# Nanobody variants against a Rhodococcus luciferase-like monooxygenase

The target was the luciferase-like monooxygenase from Rhodococcus, possibly a single domain of it.

Target sequence: MVVSADAVVADDDATARELASTYGHWTHSIRSGHGAIPYPDPETTPPLTDEERALVDDRIVTQFVGAPSSVAERLDTLRRVTDADELVVTSVTHGHEDRLRSYELLAREWGLARVRAA

Starting nanobody (VHH), numbered sequentially along the chain: QVQLVESGGGLVQPGGSLRLSCAASGFTFINYLMNWYRQVPGQGLEWVTSIVLKVLLFYADSVKGRFTVSRDNPKSTVSLQMNSLKPEDTGVYYCMAESYYYYNEYHWGQGTQVTVSS

All structures and outcomes reported here come from computation, and none reflects a measured affinity.

## Round 1: V55G

V55G left computed binding about level with the baseline, initially the starting design, and was not kept. Binder V55, in CDR2, formed a backbone hydrogen bond with target strand residue L87 and rested its side chain against target W110. Glycine preserved the bond but gave up W110, and binder L56 lost contact with target V89. The backbone thus appeared to matter more here than the side chain.

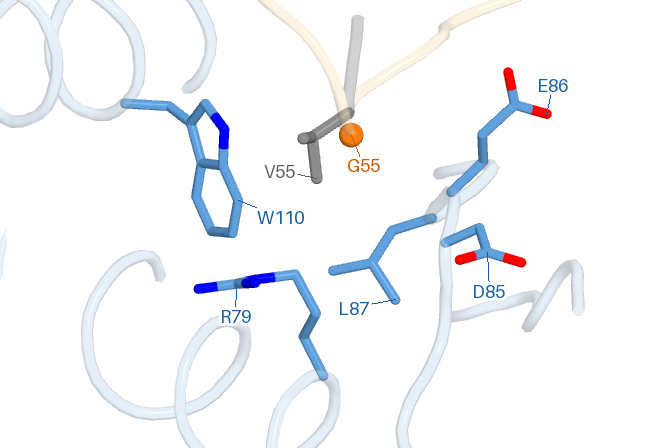
V55G near target E86, L87 and W110, with the old side chain in gray, the new one in orange and target residues in blue. In every panel, a dashed line is a polar contact in that particular model; the description keeps to bonds found in a majority of the models.

## Round 2: L56F/L57F

L56F/L57F was predicted to impair binding severely. In the baseline's CDR2, L56 sat among target L87, V89, L106 and W110, between strand and helix, while L57 touched target E86 and made backbone hydrogen bonds with target L87 and V89. The variant could not be placed reliably on the target. Aromatic bulk may have disturbed this strand pairing, although the round did not separate the two changes.

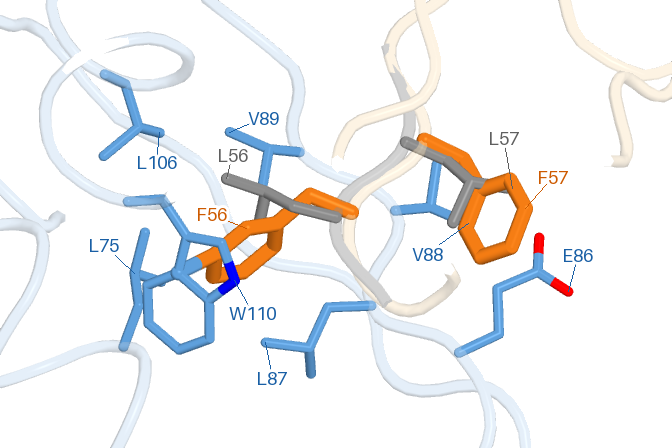
L56F/L57F with target E86, L87, V89, L106 and W110.

## Round 3: N31H/F58Y

Computed binding fell steeply with N31H/F58Y. Binder N31, in CDR1, had only grazed target V115, whereas F58, in CDR2, lay against target V89, Y103, L106 and A107. No dependable complex emerged for the variant. A tyrosine hydroxyl could be costly in such largely nonpolar surroundings, but a contribution from the histidine could not be excluded.

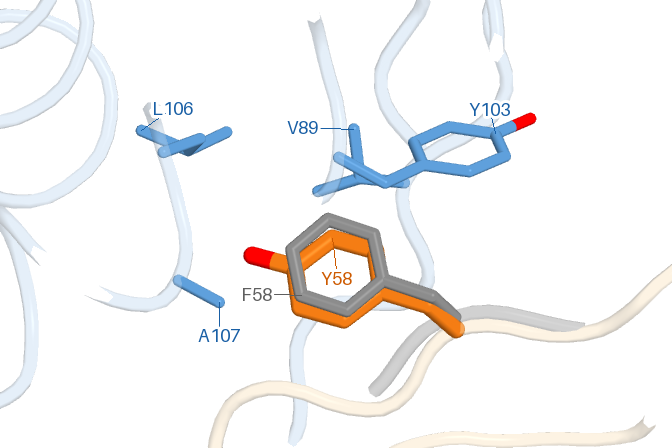
F58Y, laid onto the baseline's pose, with target V89, Y103, L106 and A107.

## Round 4: V52I

V52I produced a large predicted loss. Binder V52, in CDR2, fitted against A107 and W110 on the target helix, and with isoleucine the binding mode became uncertain. Because the change added just one methylene group and kept the side chain hydrophobic and branched, the result suggested very little spare room at this spot.

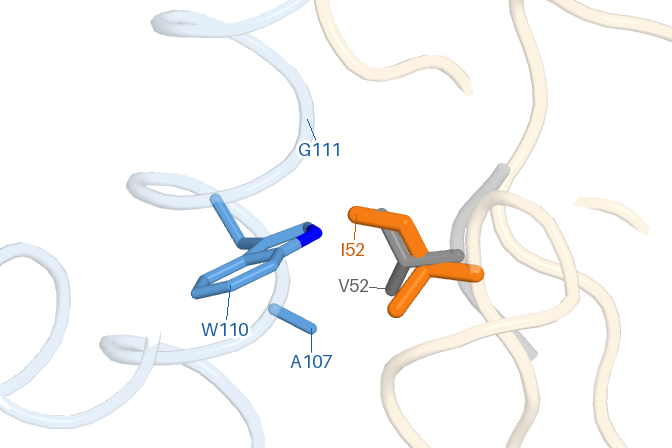
V52I beside target A107, W110 and G111.

## Round 5: N31L/V55L

With N31L/V55L, computed binding went down sharply. The changes replaced the binder's marginal CDR1 contact with target V115 and enlarged the CDR2 residue that adjoined target L87 and W110. The model gave no trustworthy arrangement of the two proteins. Position 55 had tolerated losing its side chain in round 1, so crowding by leucine was plausible, though its effect could not be distinguished from that of N31L.

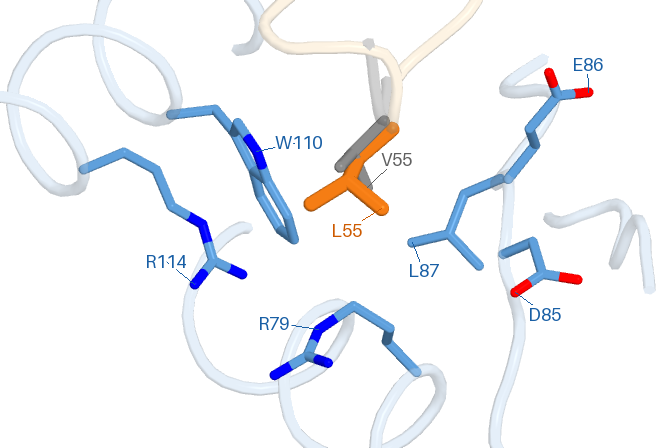
V55L with target R79, E86, L87 and W110.

## Round 6: L56I/Y100N

A large predicted loss followed L56I/Y100N. Binder L56 had occupied the hydrophobic site between the target's strand and helix, and Y100, in CDR3, had covered target G111, L112 and V115. The variant had no well-defined position on the target. Isoleucine branches closer to the backbone than leucine, and asparagine offers much less nonpolar surface than tyrosine, so either change could have spoiled the fit.

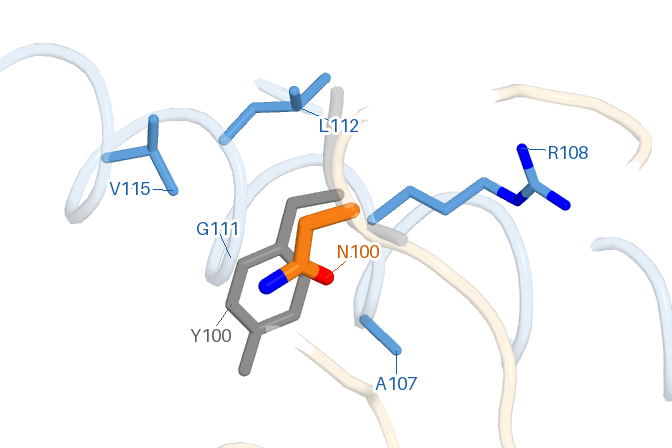
Y100N with target G111, L112 and V115.

## Round 7: Y101L

Y101L made little difference to predicted binding and was not carried forward. In CDR3, Y101 had touched target L112 and V115. Leucine reached only V115, and binder E98 no longer lay snugly against target R108. A smaller hydrophobic side chain seemed sufficient at this end of the helix.

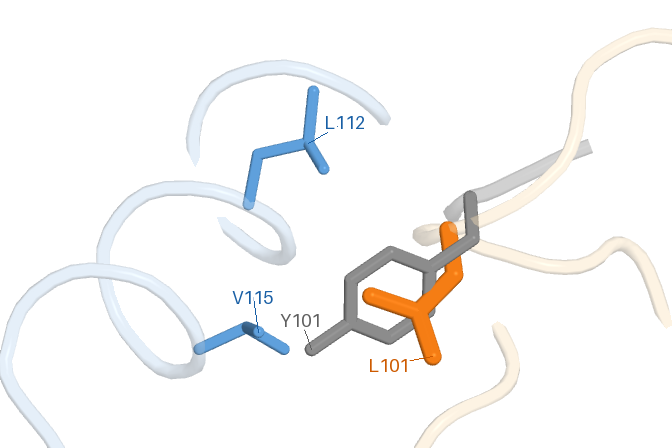
Y101L next to target L112 and V115.

## Round 8: L57E/Y103F

L57E/Y103F was predicted to weaken binding greatly. Binder L57 lay beside target E86, and binder Y103, in CDR3, hydrogen-bonded through its backbone to target R108. No reliable complex was obtained. Phenylalanine could in principle retain a backbone bond, whereas glutamate would bring a negative charge next to E86. Repulsion was therefore the likelier explanation, although neither change was tested alone.

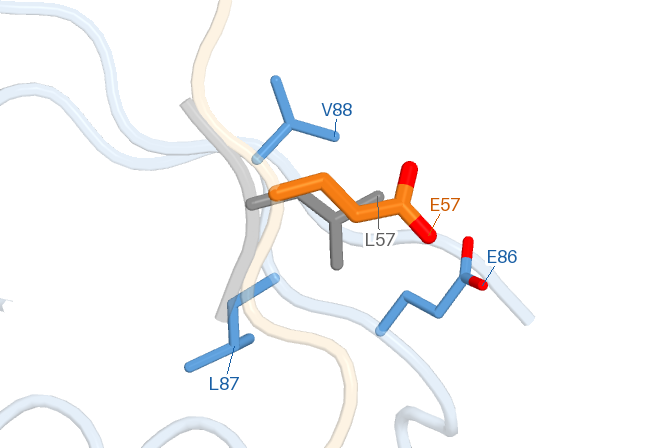
L57E, laid onto the baseline's pose, with target E86, L87 and V88.

## Round 9: E98D/E105I

Computed binding was essentially unchanged by E98D/E105I, and the baseline stood. Binder E98, in CDR3, lay against target R108 and formed a salt bridge with it, but also approached the like-charged target E104. The shorter aspartate kept the bridge while losing both the close packing and the unfavorable approach, effects that may have cancelled. Binder position 105, also in CDR3, made no persistent target contact with either side chain.

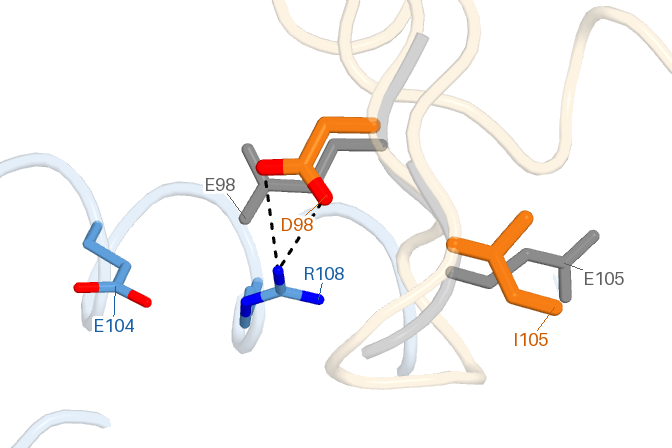
E98D/E105I with target E104 and R108.

## Round 10: V55R/E98Y

V55R/E98Y sent computed binding far below the baseline. Binder V55 had adjoined target L87 and W110, and binder E98 had paired with target R108. The variant's placement was too uncertain to assign contacts. Arginine introduced a long, charged side chain at the strand pairing, while tyrosine removed the charge needed for the salt bridge and added bulk. Either or both may have contributed.

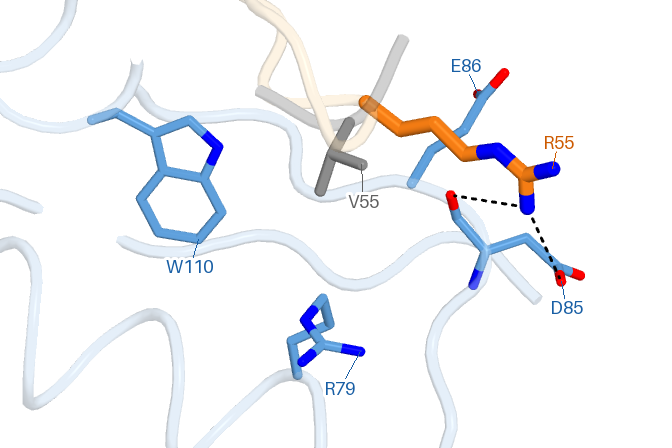
V55R among target R79, D85, E86 and W110.

## Round 11: L56F

L56F was predicted to impair binding heavily. Where the binder's leucine had nestled among target L87, V89, L106 and W110, phenylalanine yielded no credible bound structure. The site probably needed a particular shape as well as hydrophobicity. This single change was enough to account for the loss in round 2, leaving the effect of L57F unknown.

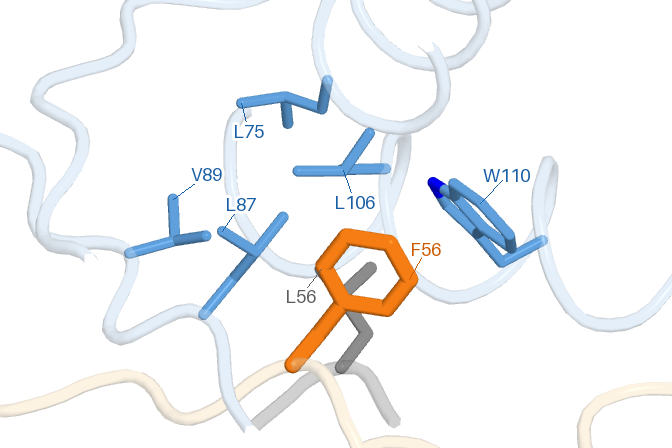
L56F with target L87, V89, L106 and W110.

## Round 12: L56F/Y100F

For L56F/Y100F, the predicted loss was large. The variant combined phenylalanine in the CDR2 hydrophobic site with removal of the hydroxyl from binder Y100, which had lain over target G111, L112 and V115. Its binding mode was unresolved. Since L56F had done the same alone, the round could not show whether that hydroxyl mattered.

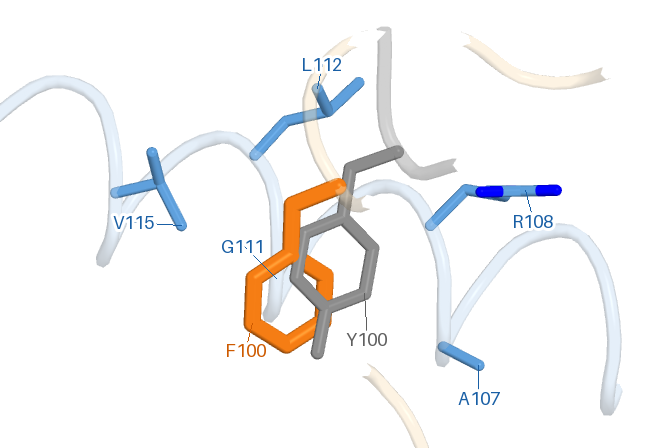
Y100F with target G111, L112 and V115.

## Round 13: L57K

L57K was predicted to improve binding and became the new baseline. Lysine retained the leucine's contact with target E86 and its backbone hydrogen bonds to target L87 and V89, and added a salt bridge with E86. Nearby, binder V55 gained contacts with target R79, E86 and L87, while binder L56 lost its contact with L87. Charge complementarity was the likely source of the gain, consistent with the repulsion proposed for glutamate in round 8.

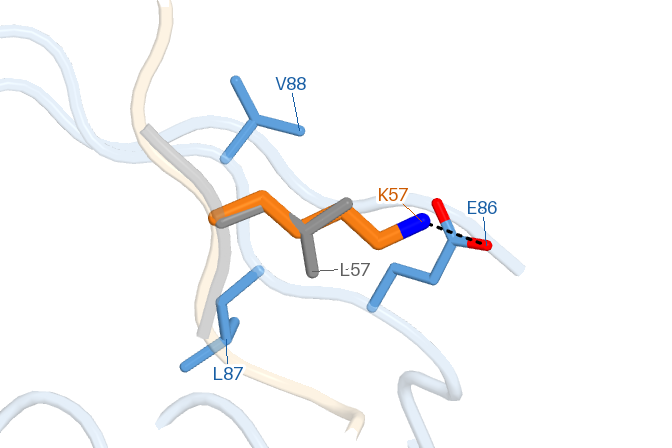
L57K beside target E86, L87 and V88.

## Round 14: E98N

E98N brought neither a clear predicted gain nor a loss relative to the L57K baseline, and was set aside. In that baseline, binder E98 only brushed target R108. Asparagine made no lasting target contact, and binder L53 lost contact with target V115. The negative charge at position 98 appeared dispensable in this background, which cast doubt on the lost salt bridge as the sole explanation for round 10.

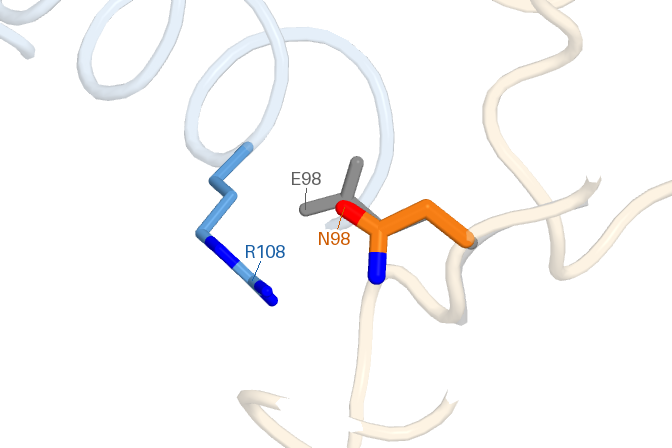
E98N with target R108.

## Round 15: N31T/V55Y

Computed binding dropped markedly with N31T/V55Y. Binder N31 was still at the fringe of target V115, while V55 now sat against target R79, E86 and L87 and kept its backbone bond to L87. The variant did not settle into a convincing complex. As in rounds 5 and 10, a larger residue at position 55 accompanied a large loss, suggesting limited space. However, each case included a second change, and every N31 variant had also lost heavily.

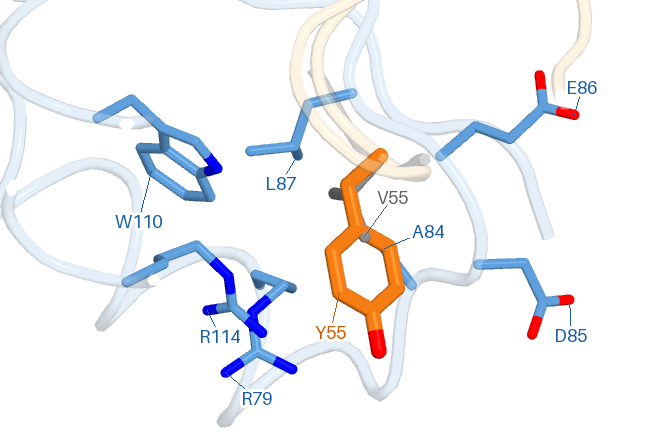
V55Y with target R79, E86, L87 and W110.

## Round 16: L33Y/F58M

L33Y/F58M gave a predicted gain and was carried forward alongside L57K. In CDR1, L33 had made only glancing contact with target A107 in the baseline, and tyrosine met that residue more fully. In CDR2, methionine kept the phenylalanine's contacts with target Y103, L106 and A107 but not V89. The larger ring may have filled a gap above the small alanine, and the flexible methionine may have adapted better to the helix. Neither change could be credited individually.

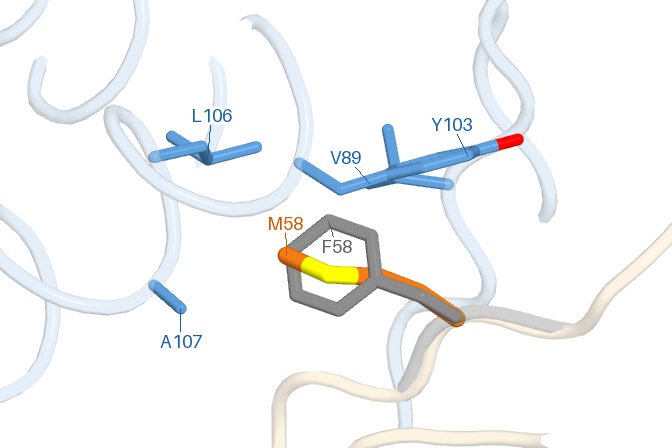
F58M with target V89, Y103, L106 and A107.

## Round 17: Y103P

Y103P left predicted binding roughly where it was and was not adopted. Binder Y103 lay against target R108 in the baseline, whereas proline scarcely reached it, and the backbone hydrogen bond from binder Y102 to R108 disappeared. These CDR3 contacts seemed to contribute little on balance.

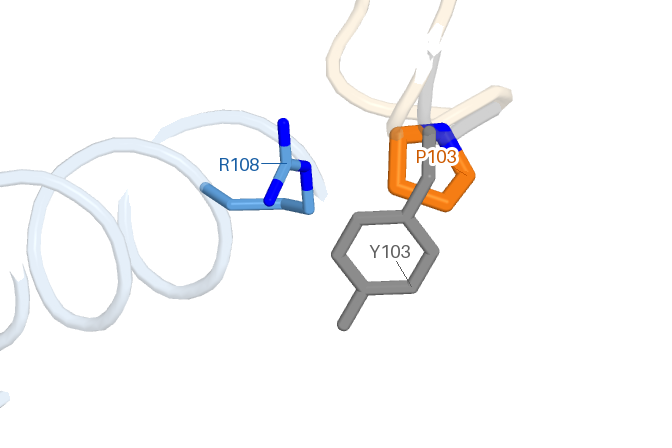
Y103P near target R108.

## Final design and target preferences

The best design was the round 16 baseline, carrying L33Y/L57K/F58M. Its interface was modelled with confidence, and its predicted binding was far better than that of the starting design.

Final sequence: QVQLVESGGGLVQPGGSLRLSCAASGFTFINYYMNWYRQVPGQGLEWVTSIVLKVLKMYADSVKGRFTVSRDNPKSTVSLQMNSLKPEDTGVYYCMAESYYYYNEYHWGQGTQVTVSS

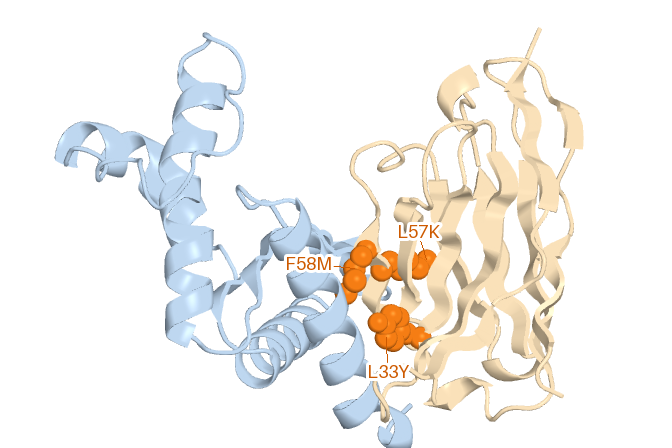
The final complex, with the target in pale blue, the binder in pale orange and the side chains that differ from the start as orange spheres.

The predictions favored an interface centered on CDR2, with the backbones of binder V55 and K57 pairing with the target strand at L87 and V89. Position 57 benefited from a positive side chain opposite target E86. Closely fitting hydrophobic residues suited the adjoining surface: binder V52 against target A107 and W110, and binder L56 against target V89, L106 and W110. Tyrosine at 33 and methionine at 58 were favored as a pair around target A107.

Other contacts were retained without being tested individually. Binder Y100 covered target G111, L112 and V115, and in the framework, W47 met target L100 and Y103, D61 formed a salt bridge with target R99, and K64 hydrogen-bonded to target T90. Binder positions 98, 101 and 103 accepted some substitutions with little effect on computed binding.

The predictions argued most clearly against extra bulk in the CDR2 core, specifically isoleucine at 52 and phenylalanine at 56. On the weaker evidence of paired changes, they also disfavored residues larger than valine at 55, a negative charge at 57 and tyrosine at 58.